# Mutating a minibinder against an ArnR1-like protein

The target is an ArnR1-like winged helix-turn-helix domain-containing protein from Methanosarcinales.

Target sequence: MKRSRLEIMLSILKAAENGANKAKVVRNANLNFAAASKYLDFLSEGGFISLDKDIYTTTKKGLEYIEKLEEISIKEF

Starting binder: DLNEAINNVTDEEEIEEFVERAEELIEENDPPEFMDFFIRLLANLKRQNNYSGIREVIRMYDRIMDEYLEEQ

Predicted starting complex, target first:
Amino acid sequence: MKRSRLEIMLSILKAAENGANKAKVVRNANLNFAAASKYLDFLSEGGFISLDKDIYTTTKKGLEYIEKLEEISIKEF
Amino acid sequence: DLNEAINNVTDEEEIEEFVERAEELIEENDPPEFMDFFIRLLANLKRQNNYSGIREVIRMYDRIMDEYLEEQ
Repeated sequence: MKRSRLEIMLSILKAAENGANKAKVVRNANLNFAAASKYLDFLSEGGFISLDKDIYTTTKKGLEYIEKLEEISIKEF
Repeated sequence: DLNEAINNVTDEEEIEEFVERAEELIEENDPPEFMDFFIRLLANLKRQNNYSGIREVIRMYDRIMDEYLEEQ
């Protein structure tokens, strides 16, 4: 029932694929703002997402990780 | 080499050993740098159809990430 942290990160990366402000990430990834902020900081530090003028955009590295997580079928675990 | 060891993981006892090593390496480095480690391990377990191993690694990652994010 509870989503894994990898599944949450997948949802964020997909929400930001074409650019998203934090509110869109919160809605699409089904998070609260405090949690979303922590995940976005983590993903930004790792280079999975970039931030420019309040818009988060999934990087090439982030896109590769979306593919890997979907290949694993992470949502089924 | 950690990458080579990941490709050869076959049972739950070996998975627990990799967790302990990952936790040590995380203490020395930032957790975002270790996301690749966990994804590679999961990919290997998927190739072997080791679904119980996948669930175990996911539980480990959740524990490590919850602790890391709480400290932020």

All structures and outcomes here are model predictions, and none has been tested experimentally.

## Variant 1

Problem: Binder K46 hydrogen-bonds to target I72 and S73, I54 touches target F77, and M65 touches target R5, M9 and F42. What happens to binding with K to E at position 46, I to V at 54 and M to K at 65?

Solution: Predicted binding deteriorates sharply, so the starting binder remains the parent sequence, the best design so far. No reliable pose emerges. Lysine may be poorly tolerated beside target R5 and its nonpolar neighbours.

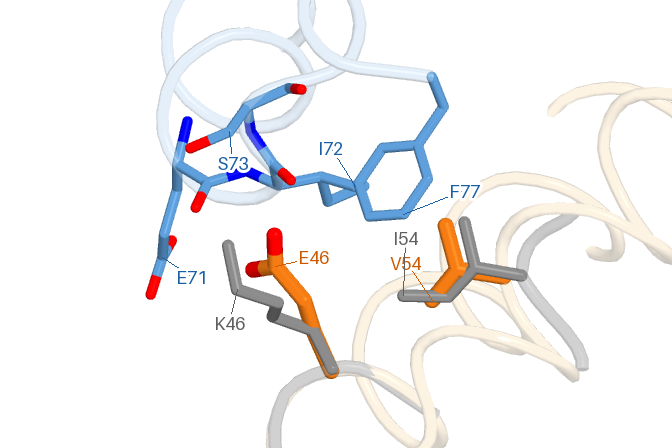
K to E at position 46 and I to V at 54, overlaid on the parent pose near target I72, S73 and F77, with old side chains gray, new ones orange and target residues blue. Dashes in these pictures mark polar contacts in a single prediction; the text counts only contacts that most of the models share.

## Variant 2

Problem: Binder P32 touches target F42, E45 and G46, D62 contacts target S4 and R5, and Y68 touches target F42 and hydrogen-bonds to E45. Is complex formation favoured or disfavoured by P to I at position 32, D to T at 62 and Y to F at 68?

Solution: Strongly disfavoured in the model. The new residues reach only target G46, R5 and F42, respectively. Reduced packing and the missing tyrosine hydroxyl may both contribute.

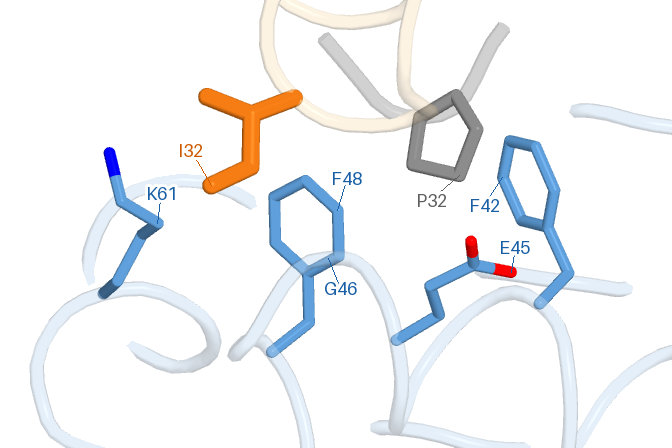
P to I at position 32, with target F42, E45 and G46.

## Variant 3

Problem: Binder M35 touches target M9, F48 and Y65, Y61 touches target R5, L6 and M9, and M65 touches target R5, M9 and F42. Do M to F at position 35, Y to A at 61 and M to L at 65 sacrifice binding strength?

Solution: Yes, predicted strength is sacrificed. Binder F35 adds contacts and L65 keeps methionine's partners, but A61 only grazes target L6. Losing that tyrosine ring is the likeliest cost.

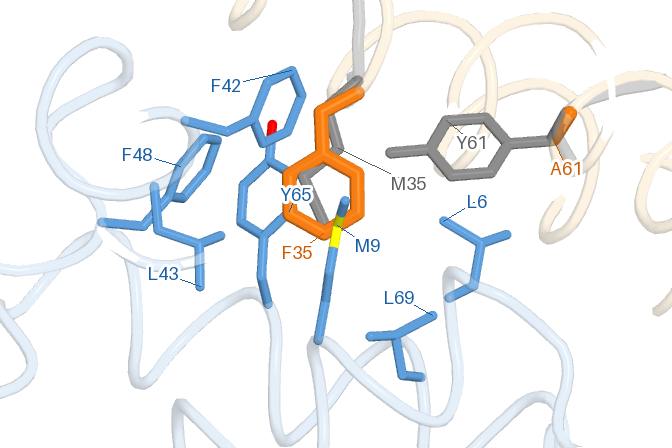
M to F at position 35 and Y to A at 61, with target L6, M9 and F48.

## Variant 4

Problem: Binder I39 rests against target Y65, K68 and L69, I54 touches target F77, and D66 forms a salt bridge with target R5. Do I to T at position 39, I to V at 54 and D to A at 66 help or hurt?

Solution: They hurt predicted binding. Valine still meets target F77, but threonine keeps only target Y65 and alanine cannot form the salt bridge. Both losses plausibly matter.

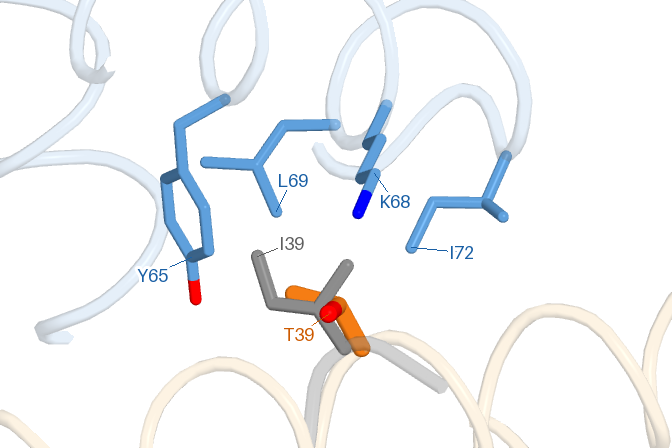
I to T at position 39, with target Y65, K68 and L69.

## Variant 5

Problem: Binder I39 touches target Y65, K68 and L69, K46 bonds to target I72 and S73, and Y61 covers target R5, L6 and M9. Do I to Y at position 39, K to M at 46 and Y to E at 61 disrupt association?

Solution: Yes, modelled association is severely disrupted. The binder cannot be placed confidently. Crowding at 39, lost hydrogen bonding at 46 and buried charge at 61 are possible causes.

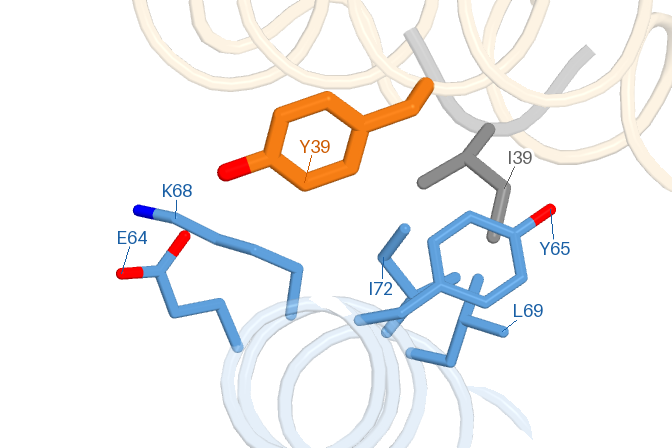
I to Y at position 39, with target Y65, K68 and L69.

## Variant 6

Problem: Binder I39 meets target Y65, K68 and L69, I58 meets target I74 and F77, and Y68 meets target F42 and E45. Indicate whether I to P at position 39, I to L at 58 and Y to T at 68 raise, lower or preserve binding.

Solution: They greatly lower predicted binding. Most packing persists, but hydrogen bonds to target E45 and S73 disappear. Proline may also destabilize the binder's third helix.

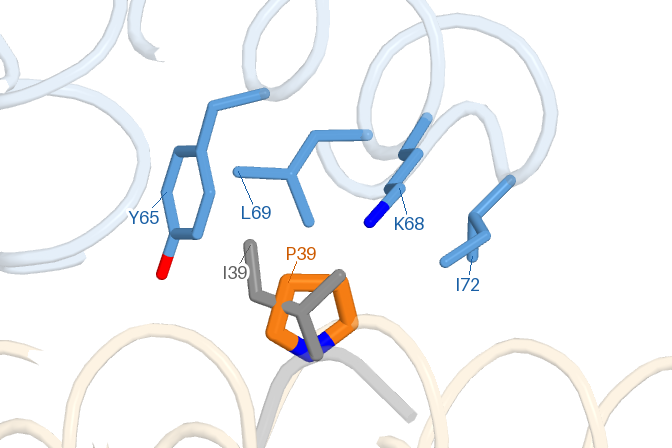
I to P at position 39, with target Y65, K68 and L69.

## Variant 7

Problem: Binder P31 grazes target F42, Y68 contacts target F42 and E45, and L69 contacts target K38 and Y39. What happens to binding with P to W at position 31, Y to F at 68 and L to A at 69?

Solution: Binding is expected to deteriorate greatly. Tryptophan engages target F42 and E45, but phenylalanine loses the E45 hydrogen bond and alanine scarcely reaches target K38. The losses apparently outweigh the gain.

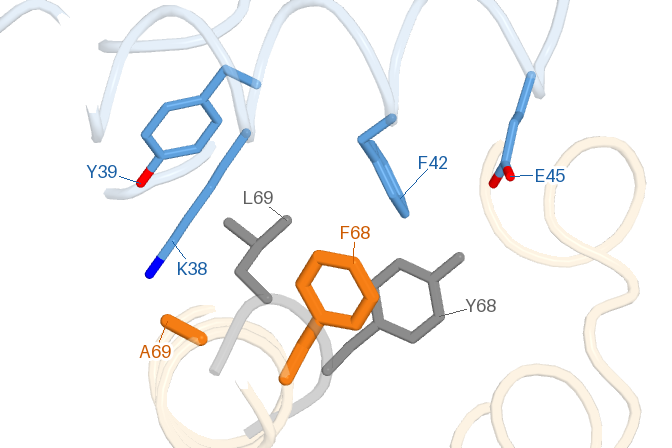
L to A at position 69 and Y to F at 68, with target K38, Y39, F42 and E45.

## Variant 8

Problem: Binder D36, D62 and Y68 hydrogen-bond to target Y65, the R5 backbone and E45, respectively. Is complex formation favoured or disfavoured by D to L at position 36, D to R at 62 and Y to F at 68?

Solution: Heavily disfavoured, the model predicts. With no dependable pose, the cause is uncertain, though the original bonding groups are gone and arginine could repel target R5.

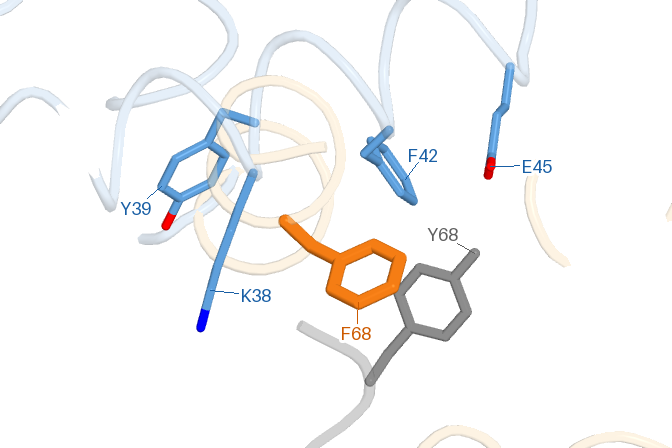
Y to F at position 68, overlaid on the parent pose near target F42 and E45.

## Variant 9

Problem: Binder D36 hydrogen-bonds to target Y65, A43 grazes target I72, and M65 touches target R5, M9 and F42. Do D to E at position 36, A to V at 43 and M to F at 65 sacrifice binding strength?

Solution: No, predicted strength improves, and this becomes the parent sequence. Glutamate forms a salt bridge with target K61, valine meets target K68 and I72, and phenylalanine adds target Y39. Longer reach and fuller packing probably help, though no mutation is isolated.

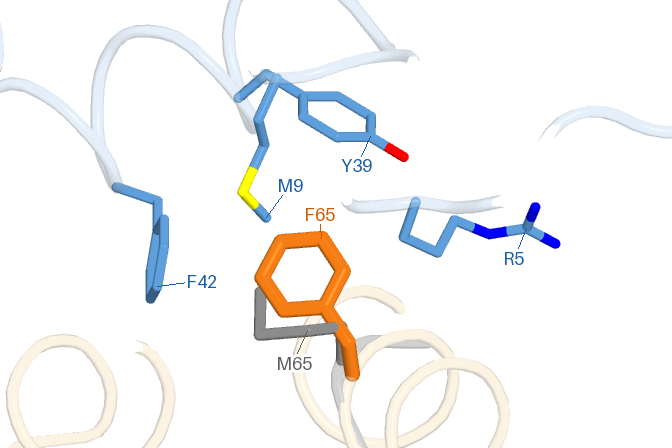
M to F at position 65, with target R5, M9, Y39 and F42.

## Variant 10

Problem: Binder E36 pairs with target K61, L42 touches target I72, and F65 touches target R5, M9, Y39 and F42. Do E to S at position 36, L to S at 42 and F to I at 65 help or hurt?

Solution: They hurt predicted binding badly. Binder S36 bonds to target Y65 but loses the salt bridge, S42 stays against target I72, and I65 misses target Y39. The smaller side chains probably cover this surface less well.

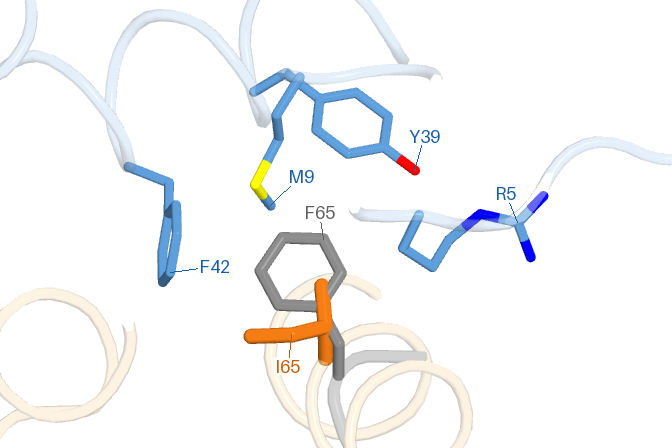
F to I at position 65, with target R5, M9, Y39 and F42.

## Variant 11

Problem: Binder M35 touches target L6, M9, F42 and F48, Y61 covers target R5, L6 and M9, and L69 contacts target K38 and Y39. Do M to V at position 35, Y to E at 61 and L to I at 69 disrupt association?

Solution: Yes, predicted association is greatly disrupted. No trustworthy pose results. Short valine and charged glutamate probably suit the nonpolar patch at target L6 and M9 poorly.

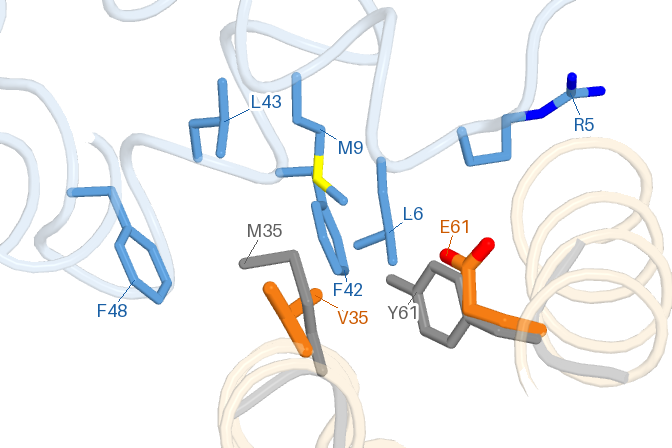
M to V at position 35 and Y to E at 61, with target L6, M9 and F48.

## Variant 12

Problem: Binder R47 forms a salt bridge with target E71, while Y61 and F65 share target R5 and M9. Indicate whether R to S at position 47, Y to P at 61 and F to T at 65 raise, lower or preserve binding.

Solution: They lower computed binding steeply. Serine and threonine make no lasting contact, and proline only brushes target R5. Lost ring packing, lost charge pairing and helix strain could all contribute.

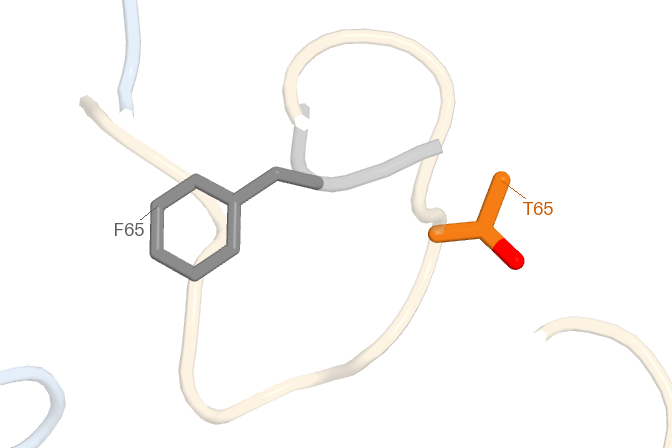
F to T at position 65, with the parent binder overlaid on the new pose and no target residue near enough to draw.

## Variant 13

Problem: Binder P31 grazes target F42, P32 touches target F42, E45 and G46, and M35 touches target L6, M9, F42 and F48. What happens to binding with P to M at position 31, P to V at 32 and M to F at 35?

Solution: Predicted binding improves, and this becomes the parent sequence. Methionine settles against target F42, valine adds target F48, and phenylalanine adds target Y65. Together they probably cover this aromatic patch better. The shared phenylalanine suggests that variant 3 suffered from its other mutations.

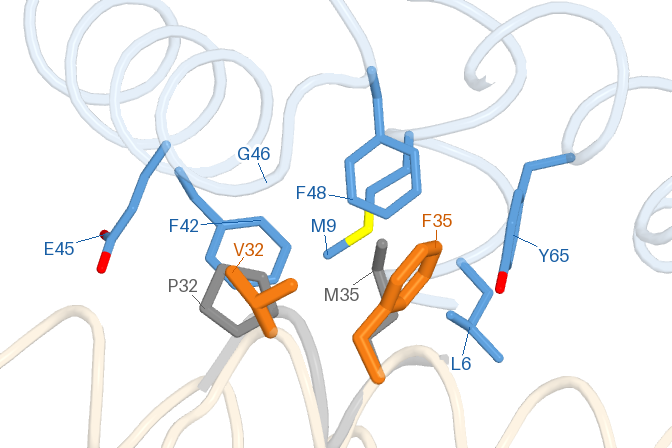
M to F at position 35 and P to V at 32, with target F42, F48 and Y65.

## Variant 14

Problem: Binder N44 has no stable target contact, K46 hydrogen-bonds to target E71, I72 and S73, and L69 contacts target K38 and Y39. Is complex formation favoured or disfavoured by N to I at position 44, K to R at 46 and L to F at 69?

Solution: Disfavoured in the model. Isoleucine gains no partner and phenylalanine keeps leucine's, while arginine hydrogen-bonds only to the target E71 backbone. Its broader tip may fit less well than lysine's.

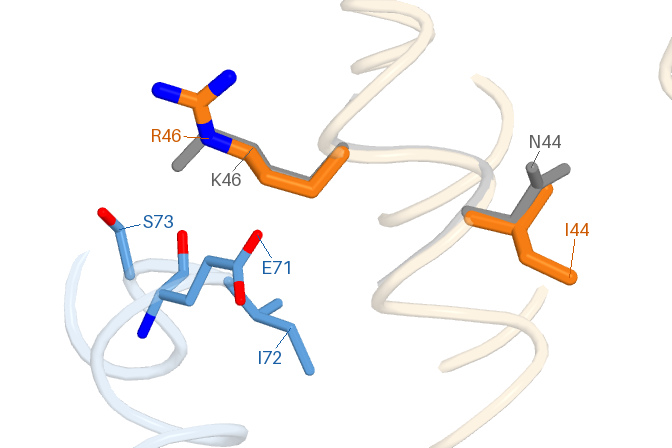
K to R at position 46 and N to I at 44, with target E71, I72 and S73.

## Variant 15

Problem: Binder L42 touches target I72, while R47 and D66 form salt bridges with target E71 and R5. Do L to I at position 42, R to K at 47 and D to Y at 66 sacrifice binding strength?

Solution: Yes, computed strength falls. Isoleucine retains target I72, but neither lysine nor tyrosine holds a contact. Losing both salt bridges is a likely cause.

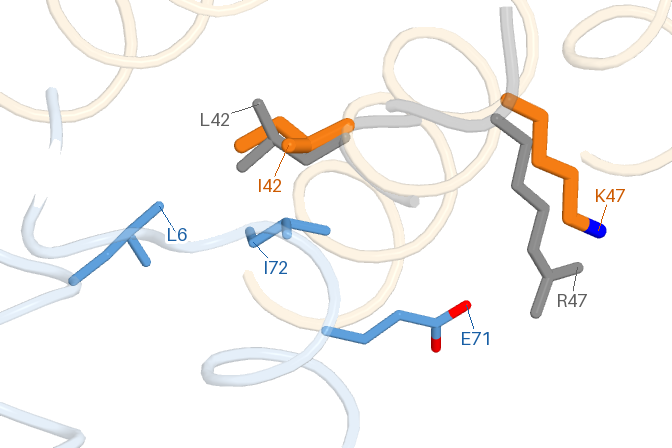
L to I at position 42 and R to K at 47, with target E71 and I72.

## Variant 16

Problem: Binder M31 and Y68 touch target F42, and R55 lies against target F77. Do M to I at position 31, R to M at 55 and Y to M at 68 help or hurt?

Solution: They hurt modelled binding. Binder I31 and M55 keep those partners, but M68 disengages and neighbouring L69 loses contacts, which points tentatively to the missing ring.

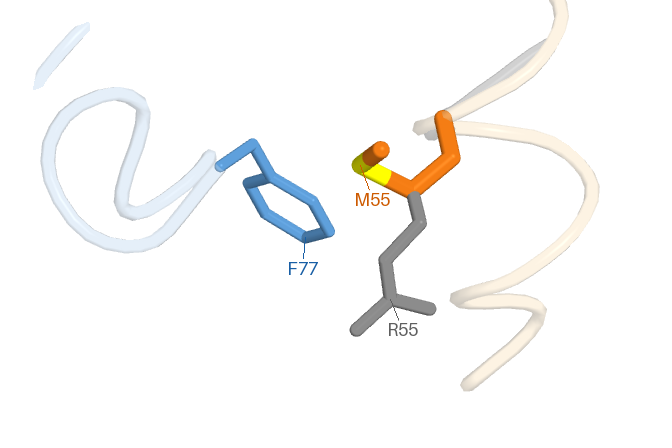
R to M at position 55, with target F77.

## Variant 17

Problem: Binder M31 touches target F42, I39 touches target L6, Y65, K68, L69 and I72, and D62 contacts target S4 and the R5 backbone. Do M to A at position 31, I to L at 39 and D to H at 62 disrupt association?

Solution: Yes, predicted association is severely disrupted. Alanine still meets target F42, but leucine keeps only target Y65 and L69. Histidine bonds to target R5 but loses the backbone bond and S4. Isoleucine's shape and aspartate's carboxylate may both matter.

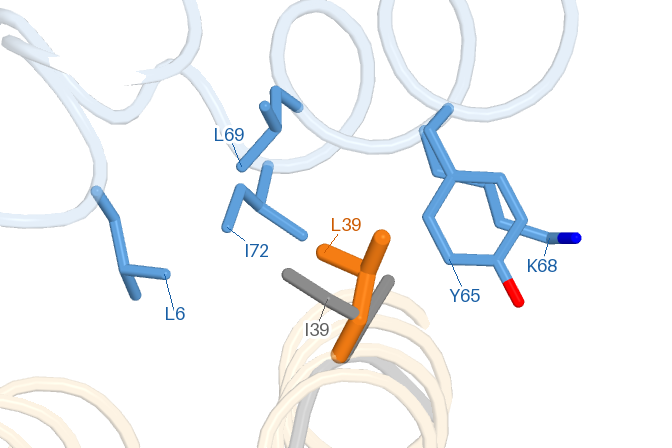
I to L at position 39, with target L6, Y65, K68, L69 and I72.

## What the target wants

The best design is variant 13, which also carries the mutations of variant 9.

Final binder: DLNEAINNVTDEEEIEEFVERAEELIEENDMVEFFEFFIRLLVNLKRQNNYSGIREVIRMYDRIFDEYLEEQ

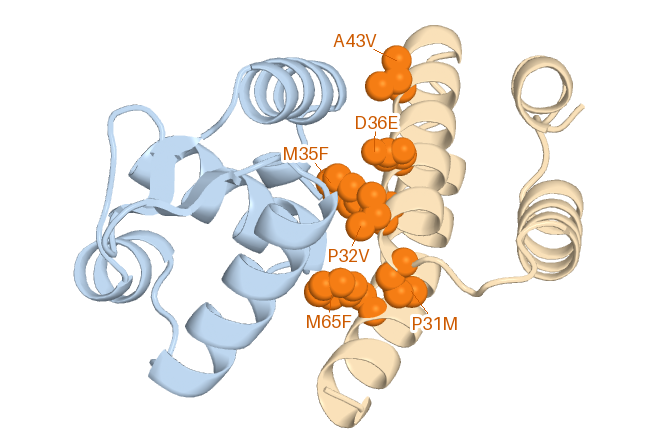
The final complex, with the target pale blue, the binder pale orange and side chains changed from the start as orange spheres.

The predictions favour broad nonpolar packing from the binder's third and fourth helices. Aromatic rings at binder positions 35, 61, 65 and 68 cover target L6, M9, Y39, F42 and F48, supported by methionine at 31, valine at 32 and leucine at 69. Binder I39, L42 and V43 supply aliphatic packing around target I72, while binder Y51, I54, R55 and I58 surround target F77.

Among polar contacts, they favour acids at binder positions 36, 62 and 66, facing target K61 and R5, lysine at 46 for target E71 to S73, and arginine at 47 for target E71.

Because mutations always come in groups, these individual preferences are inferences. The predictions argue against charges on the nonpolar patch, smaller replacements for the rings, prolines within helices, broken salt bridges, and even close substitutes for binder I39 or K46.